# Minibinder variants against human Norrin

Target, Norrin: KTDSSFIMDSDPRRCMRHHYVDSISHPLYKCSSKMVLLARCEGHCSQASRSEPLVSFSTVLKQPFRSSCHCCRPQTSKLKALRLRCSGGMRLTATYRYILSCHCEECNS

Starting binder: QYYVPPNVIYFAPDGAITRNERGEWVADKSKRTERVELNPSERILSEEELEAVLARFAASGEDEDIFELVEAQ

Folding the sequences together gives this model.
């Protein structure tokens, strides 16, 4: 049940989750900062399902006119929170979304 | 589909996050929040760098005060 298209799913440029570290701190209050591991979706999505297509071997350039746009976006995620200690004994809670998986979907969805 | 966008942080007073009867963390949506947009870092971690960061966080305990919220409602 292996299809050559499945082998292409190992493309390092494909839509996938990427991690980065960032520092969370409040823009105005003097608070401790917190280093947090975050994720975002980034990468290539195929334009439309080209399989029909891909008649393309005989119809040069026609497929670009029938492509739909696909975008790499979060599919599943969870909310996380943390606390920051600020001057004057004040505490803040920061809430953010941590992405668990990414997928390609039509850009207008 | 996502009511808290992935590139946004919401700040709120400490009392805005509480535990429900099941001991799960929930947000009190009646509390004032402040929305701040992130500018995601241009630097994406390689697999090697990610493993190093995860090991560092585990050894230091930096993620001990990070907790998950239940999104039910």
């Amino acid at each position: 049940k292996t299809d050559s298209s499945f082998i292409m799913d190992s493309d390092p440029r494909r839509c996938m989750r990427h991690h980065y570290v960032d520092s969370i701190s409040h823009p105005l209050y003097k608070c401790s900062s917190k280093m947090v591991l975050l994720a975002r979706c980034e990468g290539h999505c195929s334009q439309a399902s080209r399989s029909e297509p891909l008649v393309s071997f005989s119809t040069v350039l026609k497929q670009p006119f029938r492509s739909s746009c696909h975008c790499c976006r979060p599919q599943t995620s969870k909310l996380k929170a943390l606390r920051l200690r600020c001057s004057g004994g004040m505490r803040l809670t920061a809430t953010y979304r941590y992405i668990l998986s990414c997928h390609c979907e039509e850009c207008n969805s | 589909q996502y009511y808290v966008p992935p590139n946004v942080i919401y700040f709120a007073p400490d009392g805005a996050i509480t535990r429900n009867e099941r001991g799960e963390w929930v947000a009190d949506k009646s509390k004032r929040t402040e929305r701040v947009e992130l500018n995601p870092s241009e630097r994406i971690l390689s697999e090697e760098e990610l493993e190093a960061v995860l090991a560092r966080f585990a050894a230091s305990g930096e993620d001990e005060d990070i907790f998950e919220l239940v999104e039910a409602q």

All structures and binding changes described here are computed predictions, not experimental observations.

1. By the model's reckoning, the Y2I/L50K variant binds about as well as its parent, the starting design, which is kept. Binder position 2 only grazes target R97 with either side chain. On the binder's helix, K50 lies against target H19 and L37 as leucine does, so lysine's hydrocarbon stem may be an adequate substitute.

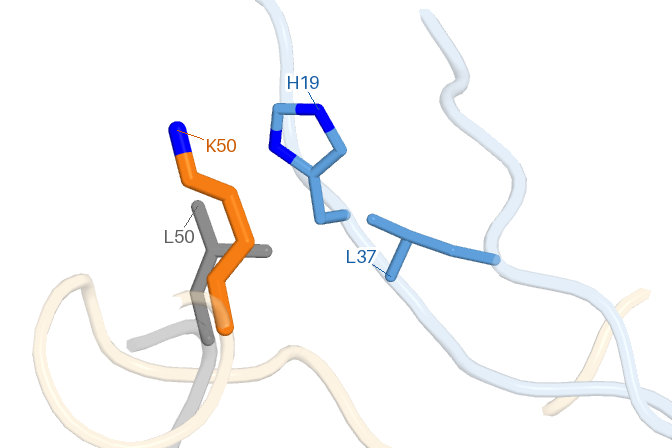
L50K beside target H19 and L37, with the old side chain in gray, the new one in orange and target residues in blue. Here and below, any dashes link polar atoms that lie close in one sampled model; the text counts only contacts that most of the models share.

2. What W25D and E71Q do, basically, is leave predicted binding about where it is, so the parent stays. Binder strand position 25 loses a marginal contact with target R83. In the binder's tail, Q71 still rests on target L79 and trades a salt bridge to target R97 for a hydrogen bond, suggesting that the charge is dispensable.

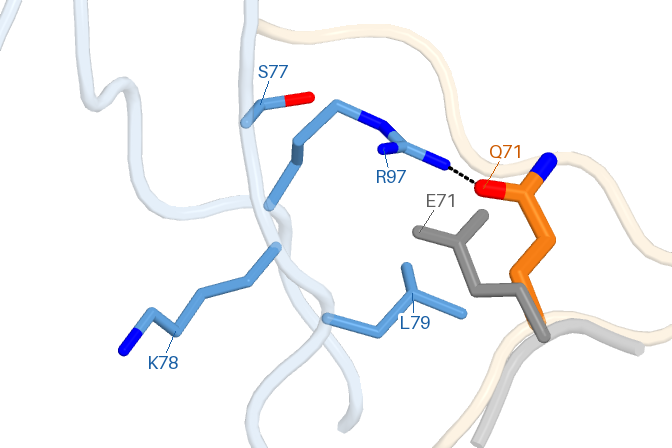
E71Q with target S77, K78, L79 and R97.

3. The combination D14L/I44L/L69G greatly weakens predicted affinity and is dropped. All are loop edits. Binder position 14 loses its salt bridge to target R83 and its backbone hydrogen bond with R91. L44 keeps target H18 and Y20 but not R40, while G69 lets go of target L79 and A81 altogether. Several anchors suffer at once, so no single edit can be blamed.

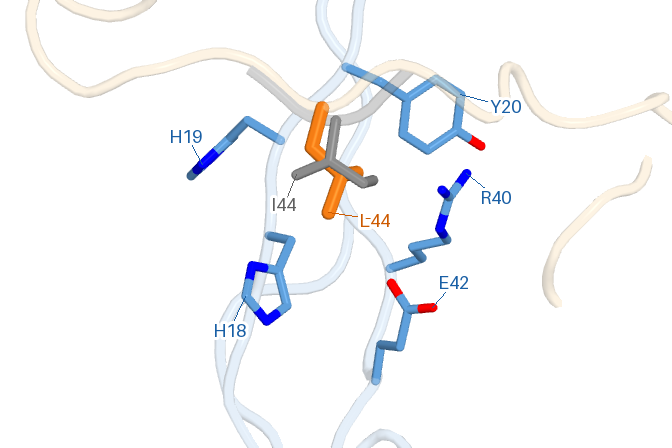
I44L among target H18, Y20 and R40.

4. Benchmarked against the parent, V8S/L45W ranks far lower for predicted binding and is not kept. Binder strand position 8 stays peripheral. The parent's loop residue L45 pairs its backbone with target H19 and nestles against H19 and Y20; W45 instead meets target V21 and M35. Binder S41 and I44 lose contacts too, suggesting that the bulky indole displaces this loop.

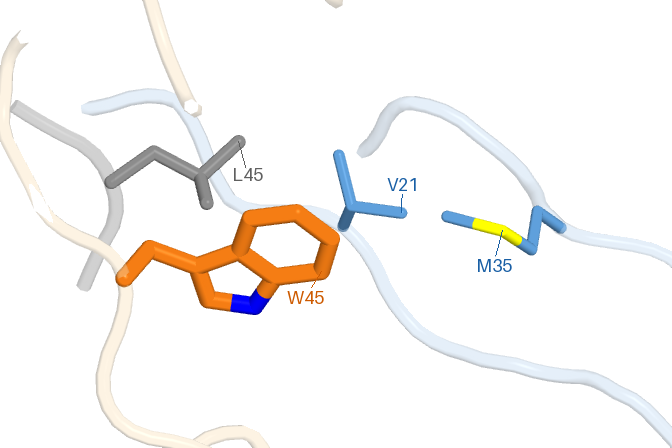
L45W with target V21 and M35, the old binder overlaid on the new pose.

5. By the model's reckoning, E68Y/L69W is a slightly weaker binder than the parent, which stays. At the end of the binder's last strand, Y68 gives up the salt bridge to target K78, pairs with the backbone of A81 and hydrogen-bonds to R83. W69 loses its pairing with target L79 and lies against K78 and K80. The strand seems to slip in register, with new contacts partly replacing the old.

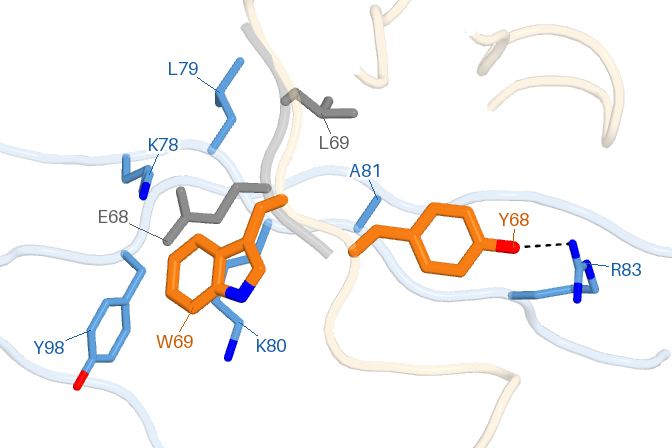
E68Y and L69W along target K78 to A81 and R83, the old binder overlaid on the new pose.

6. The net effect of I17L, K31D and P40R is to reduce predicted binding, and they are discarded. Binder strand residue 17 moves from target T93 to A81, while loop residue 31 has no lasting contact either way. In another binder loop, P40 sits against target Y20 and R40. Its replacement loses that fit and brings a positive charge near target R40, a plausible but unisolated cause of the decline.

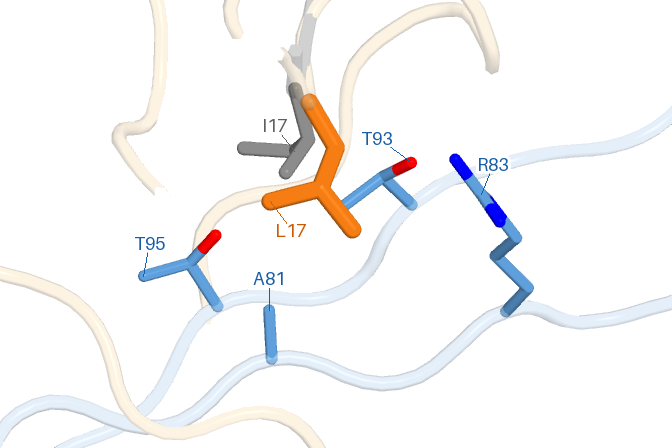
I17L with target A81, R83, T93 and T95.

7. The pair A12L/L69V improves predicted affinity and gives a new parent. On the binder's first strand, L12 keeps the backbone pairing with target T93 and adds contact with T95. V69 preserves leucine's pairing with target L79 and its contacts with L79 and A81. Binder F11 also gains target P27 and L84. Extra nonpolar contact and valine's preference for an extended backbone could both help.

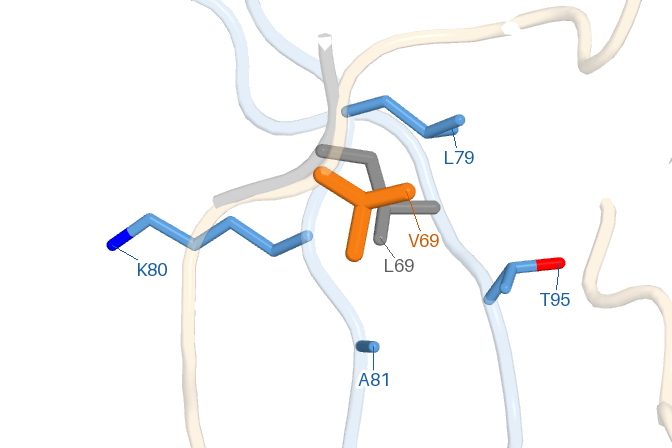
L69V with target L79, K80, A81 and T95.

8. Benchmarked against the parent, E34Y/E68D ranks slightly higher for predicted binding and is carried forward. Binder strand residue 34 exchanges a hydrogen bond to target H26 for an aromatic ring spread across the target's H26, P27 and L28 loop. The shorter D68 keeps the salt bridge to target K78 and adds K80, a natural match for an acid. Either edit may account for the gain.

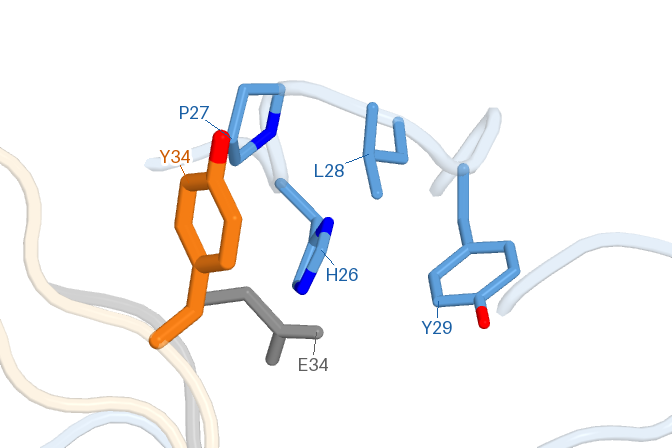
E34Y beside target H26, P27, L28 and Y29.

9. By the model's reckoning, Y3R/P40A/S41R is about as good a binder as the parent, which is retained. Near the binder's N-terminus, R3 only brushes target C41 and C72. Binder R41 loses serine's contact with target Y20 and its backbone hydrogen bond to target R40. Binder A40 takes over that bond while keeping proline's contacts, so the loop appears to compensate.

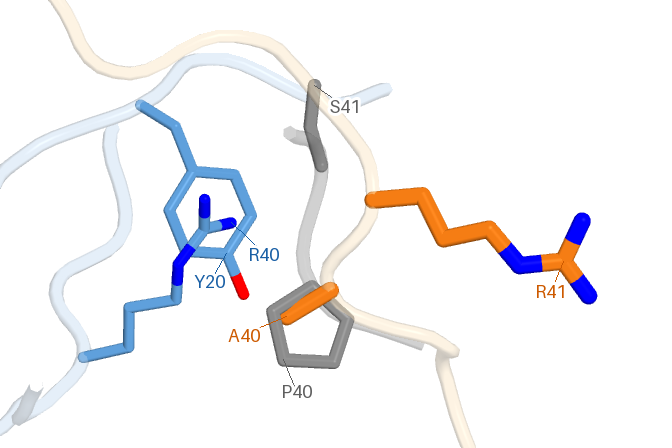
P40A and S41R with target Y20 and R40.

10. What L38D and D65F do is reduce predicted binding, so neither is kept. Binder strand residue 38, previously peripheral, now hydrogen-bonds to target Y20 but places an acid near target D22. In a binder loop, F65 keeps the backbone pairing with target R83 but forfeits the parent's salt bridges to target K34 and R85. Both edits plausibly worsen the charge match.

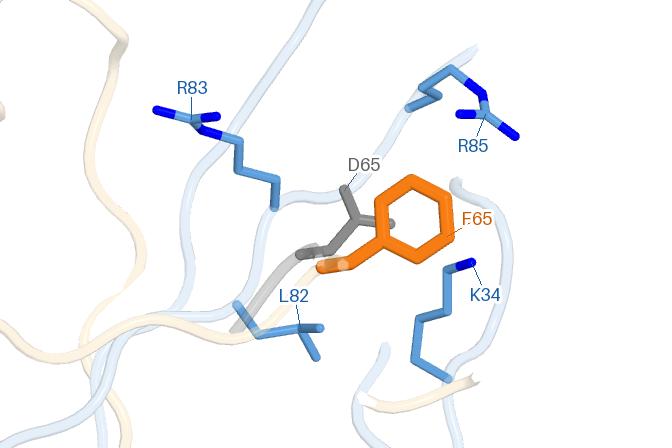
D65F with target K34, L82, R83 and R85.

11. The pair N7S/F67K leaves predicted affinity essentially as is, and the parent stands. Binder S7 hydrogen-bonds to target Y20 just as asparagine does. On the binder's last strand, K67 loses the ring's contacts with target A81 and R83 but still pairs with the A81 backbone. The backbone may therefore matter more than the side chain here.

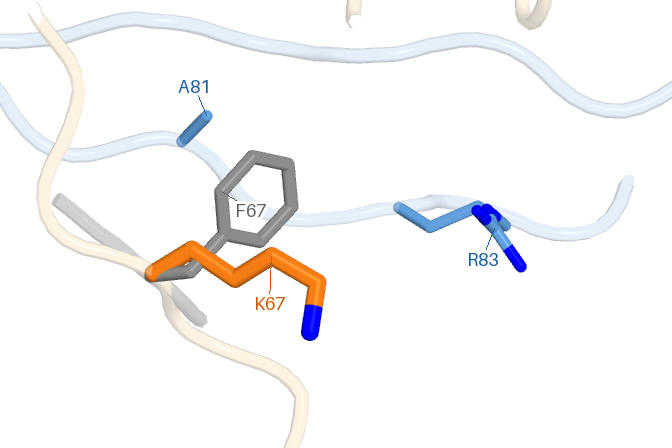
F67K beside target A81 and R83.

12. Set against the parent, Y3H/L12A/V36T ranks about equally for predicted binding and is not adopted. Binder H3 makes no stable contact, and strand residue T36 loosens valine's hold on target P27. Binder A12 loses the contact with target T95 but stays paired with T93. That this reversal is tolerated hints that L69V contributes in trial 7, although the accompanying edits blur the comparison.

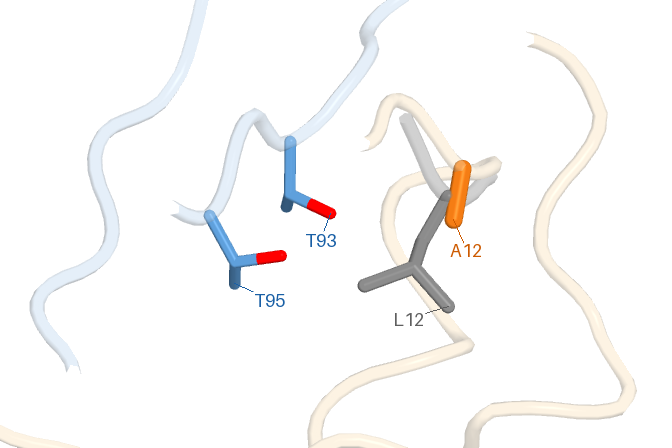
L12A with target T93 and T95.

13. By the model's reckoning, N7Q/Y10D/I66V is a slightly stronger binder and becomes the parent. On the binder's first strand, the longer Q7 leaves target Y20 to touch L38 and hydrogen-bond to the R97 backbone, while D10 keeps tyrosine's backbone bonds to target T95. On the last strand, V66 only skims target K80 and L82, where isoleucine sits firmly. The reach of Q7 may explain the gain, but no variant isolates it.

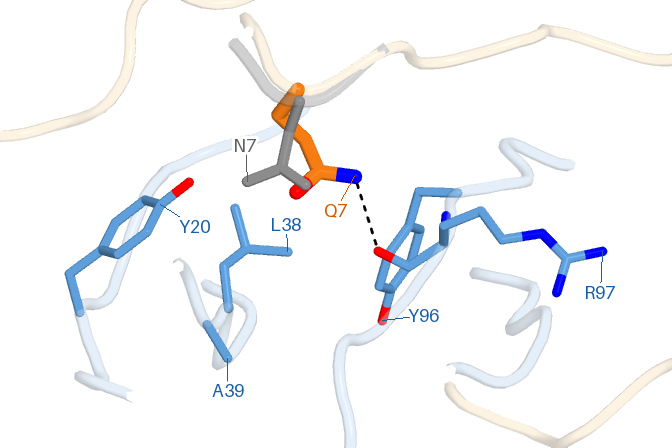
N7Q with target Y20, L38, Y96 and R97.

14. What L12S and V66Y do, basically, is reduce predicted binding, so the parent stays. Binder S12 remains paired with target T93 but loses contact with T95. Y66 gains target K34 and L82 and a hydrogen bond to the M35 backbone, while binder D10, Y34 and D68 each lose a contact. Since alanine at position 12 also lacks the T95 contact without evident cost, the contacts do not clearly explain this result.

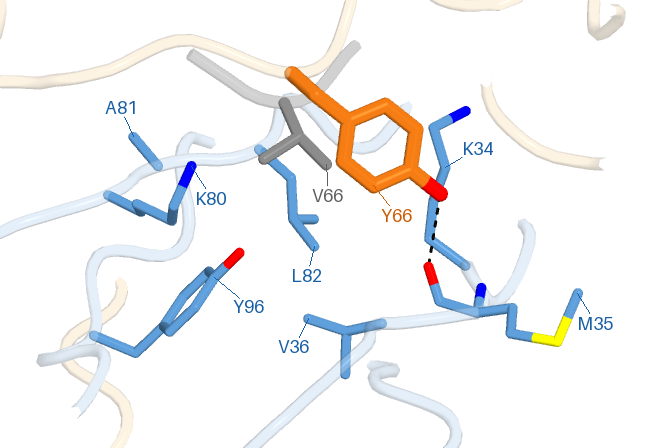
V66Y with target K34, M35, K80 and L82.

The best design is the variant from trial 13. It carries N7Q, Y10D, A12L, E34Y, I66V, E68D and L69V, ranks far above the start for predicted binding, and has a confidently modelled interface.

Final binder: QYYVPPQVIDFLPDGAITRNERGEWVADKSKRTYRVELNPSERILSEEELEAVLARFAASGEDEDVFDVVEAQ

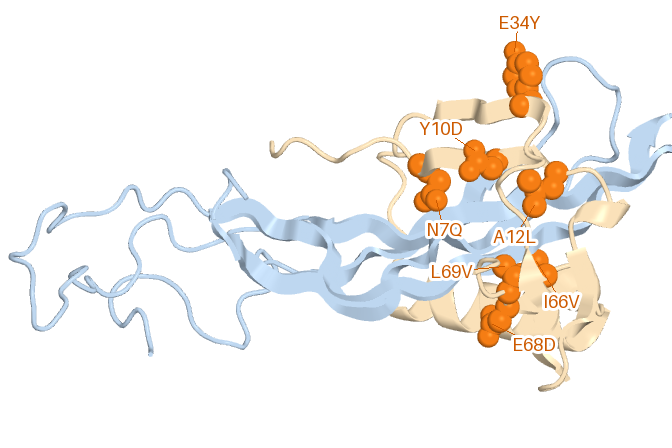
The final complex, with Norrin in pale blue, the binder in pale orange and side chains that differ from the start as orange spheres.

The predictions favor a binder that pairs its backbone with Norrin's strands: binder positions 10 and 12 with target T95 and T93, position 45 with target H19, and positions 65, 67 and 69 with target R83, A81 and L79. Side chains can vary at 10 and 67, and leucine or alanine serves at 12. Leucine is favored at 45, and a compact aliphatic residue such as valine at 69.

Nonpolar contacts surround these pairings. Binder I9, F11 and Y34 cover the target loop from I24 to L28, while helix residues V53, L54 and F57 meet target V21 and M35 to L37; of these binder positions, only 34 is varied. The predictions also favor acids at binder positions 14, 65 and 68, facing target R91, K34, K78 and K80, and possibly glutamine at 7.

The choices to avoid, each seen only alongside other edits, are tryptophan at binder position 45, glycine or tryptophan at 69, nonpolar replacements for the acids at 14 and 65, serine at 12 combined with tyrosine at 66, and like charges next to target R40 or D22.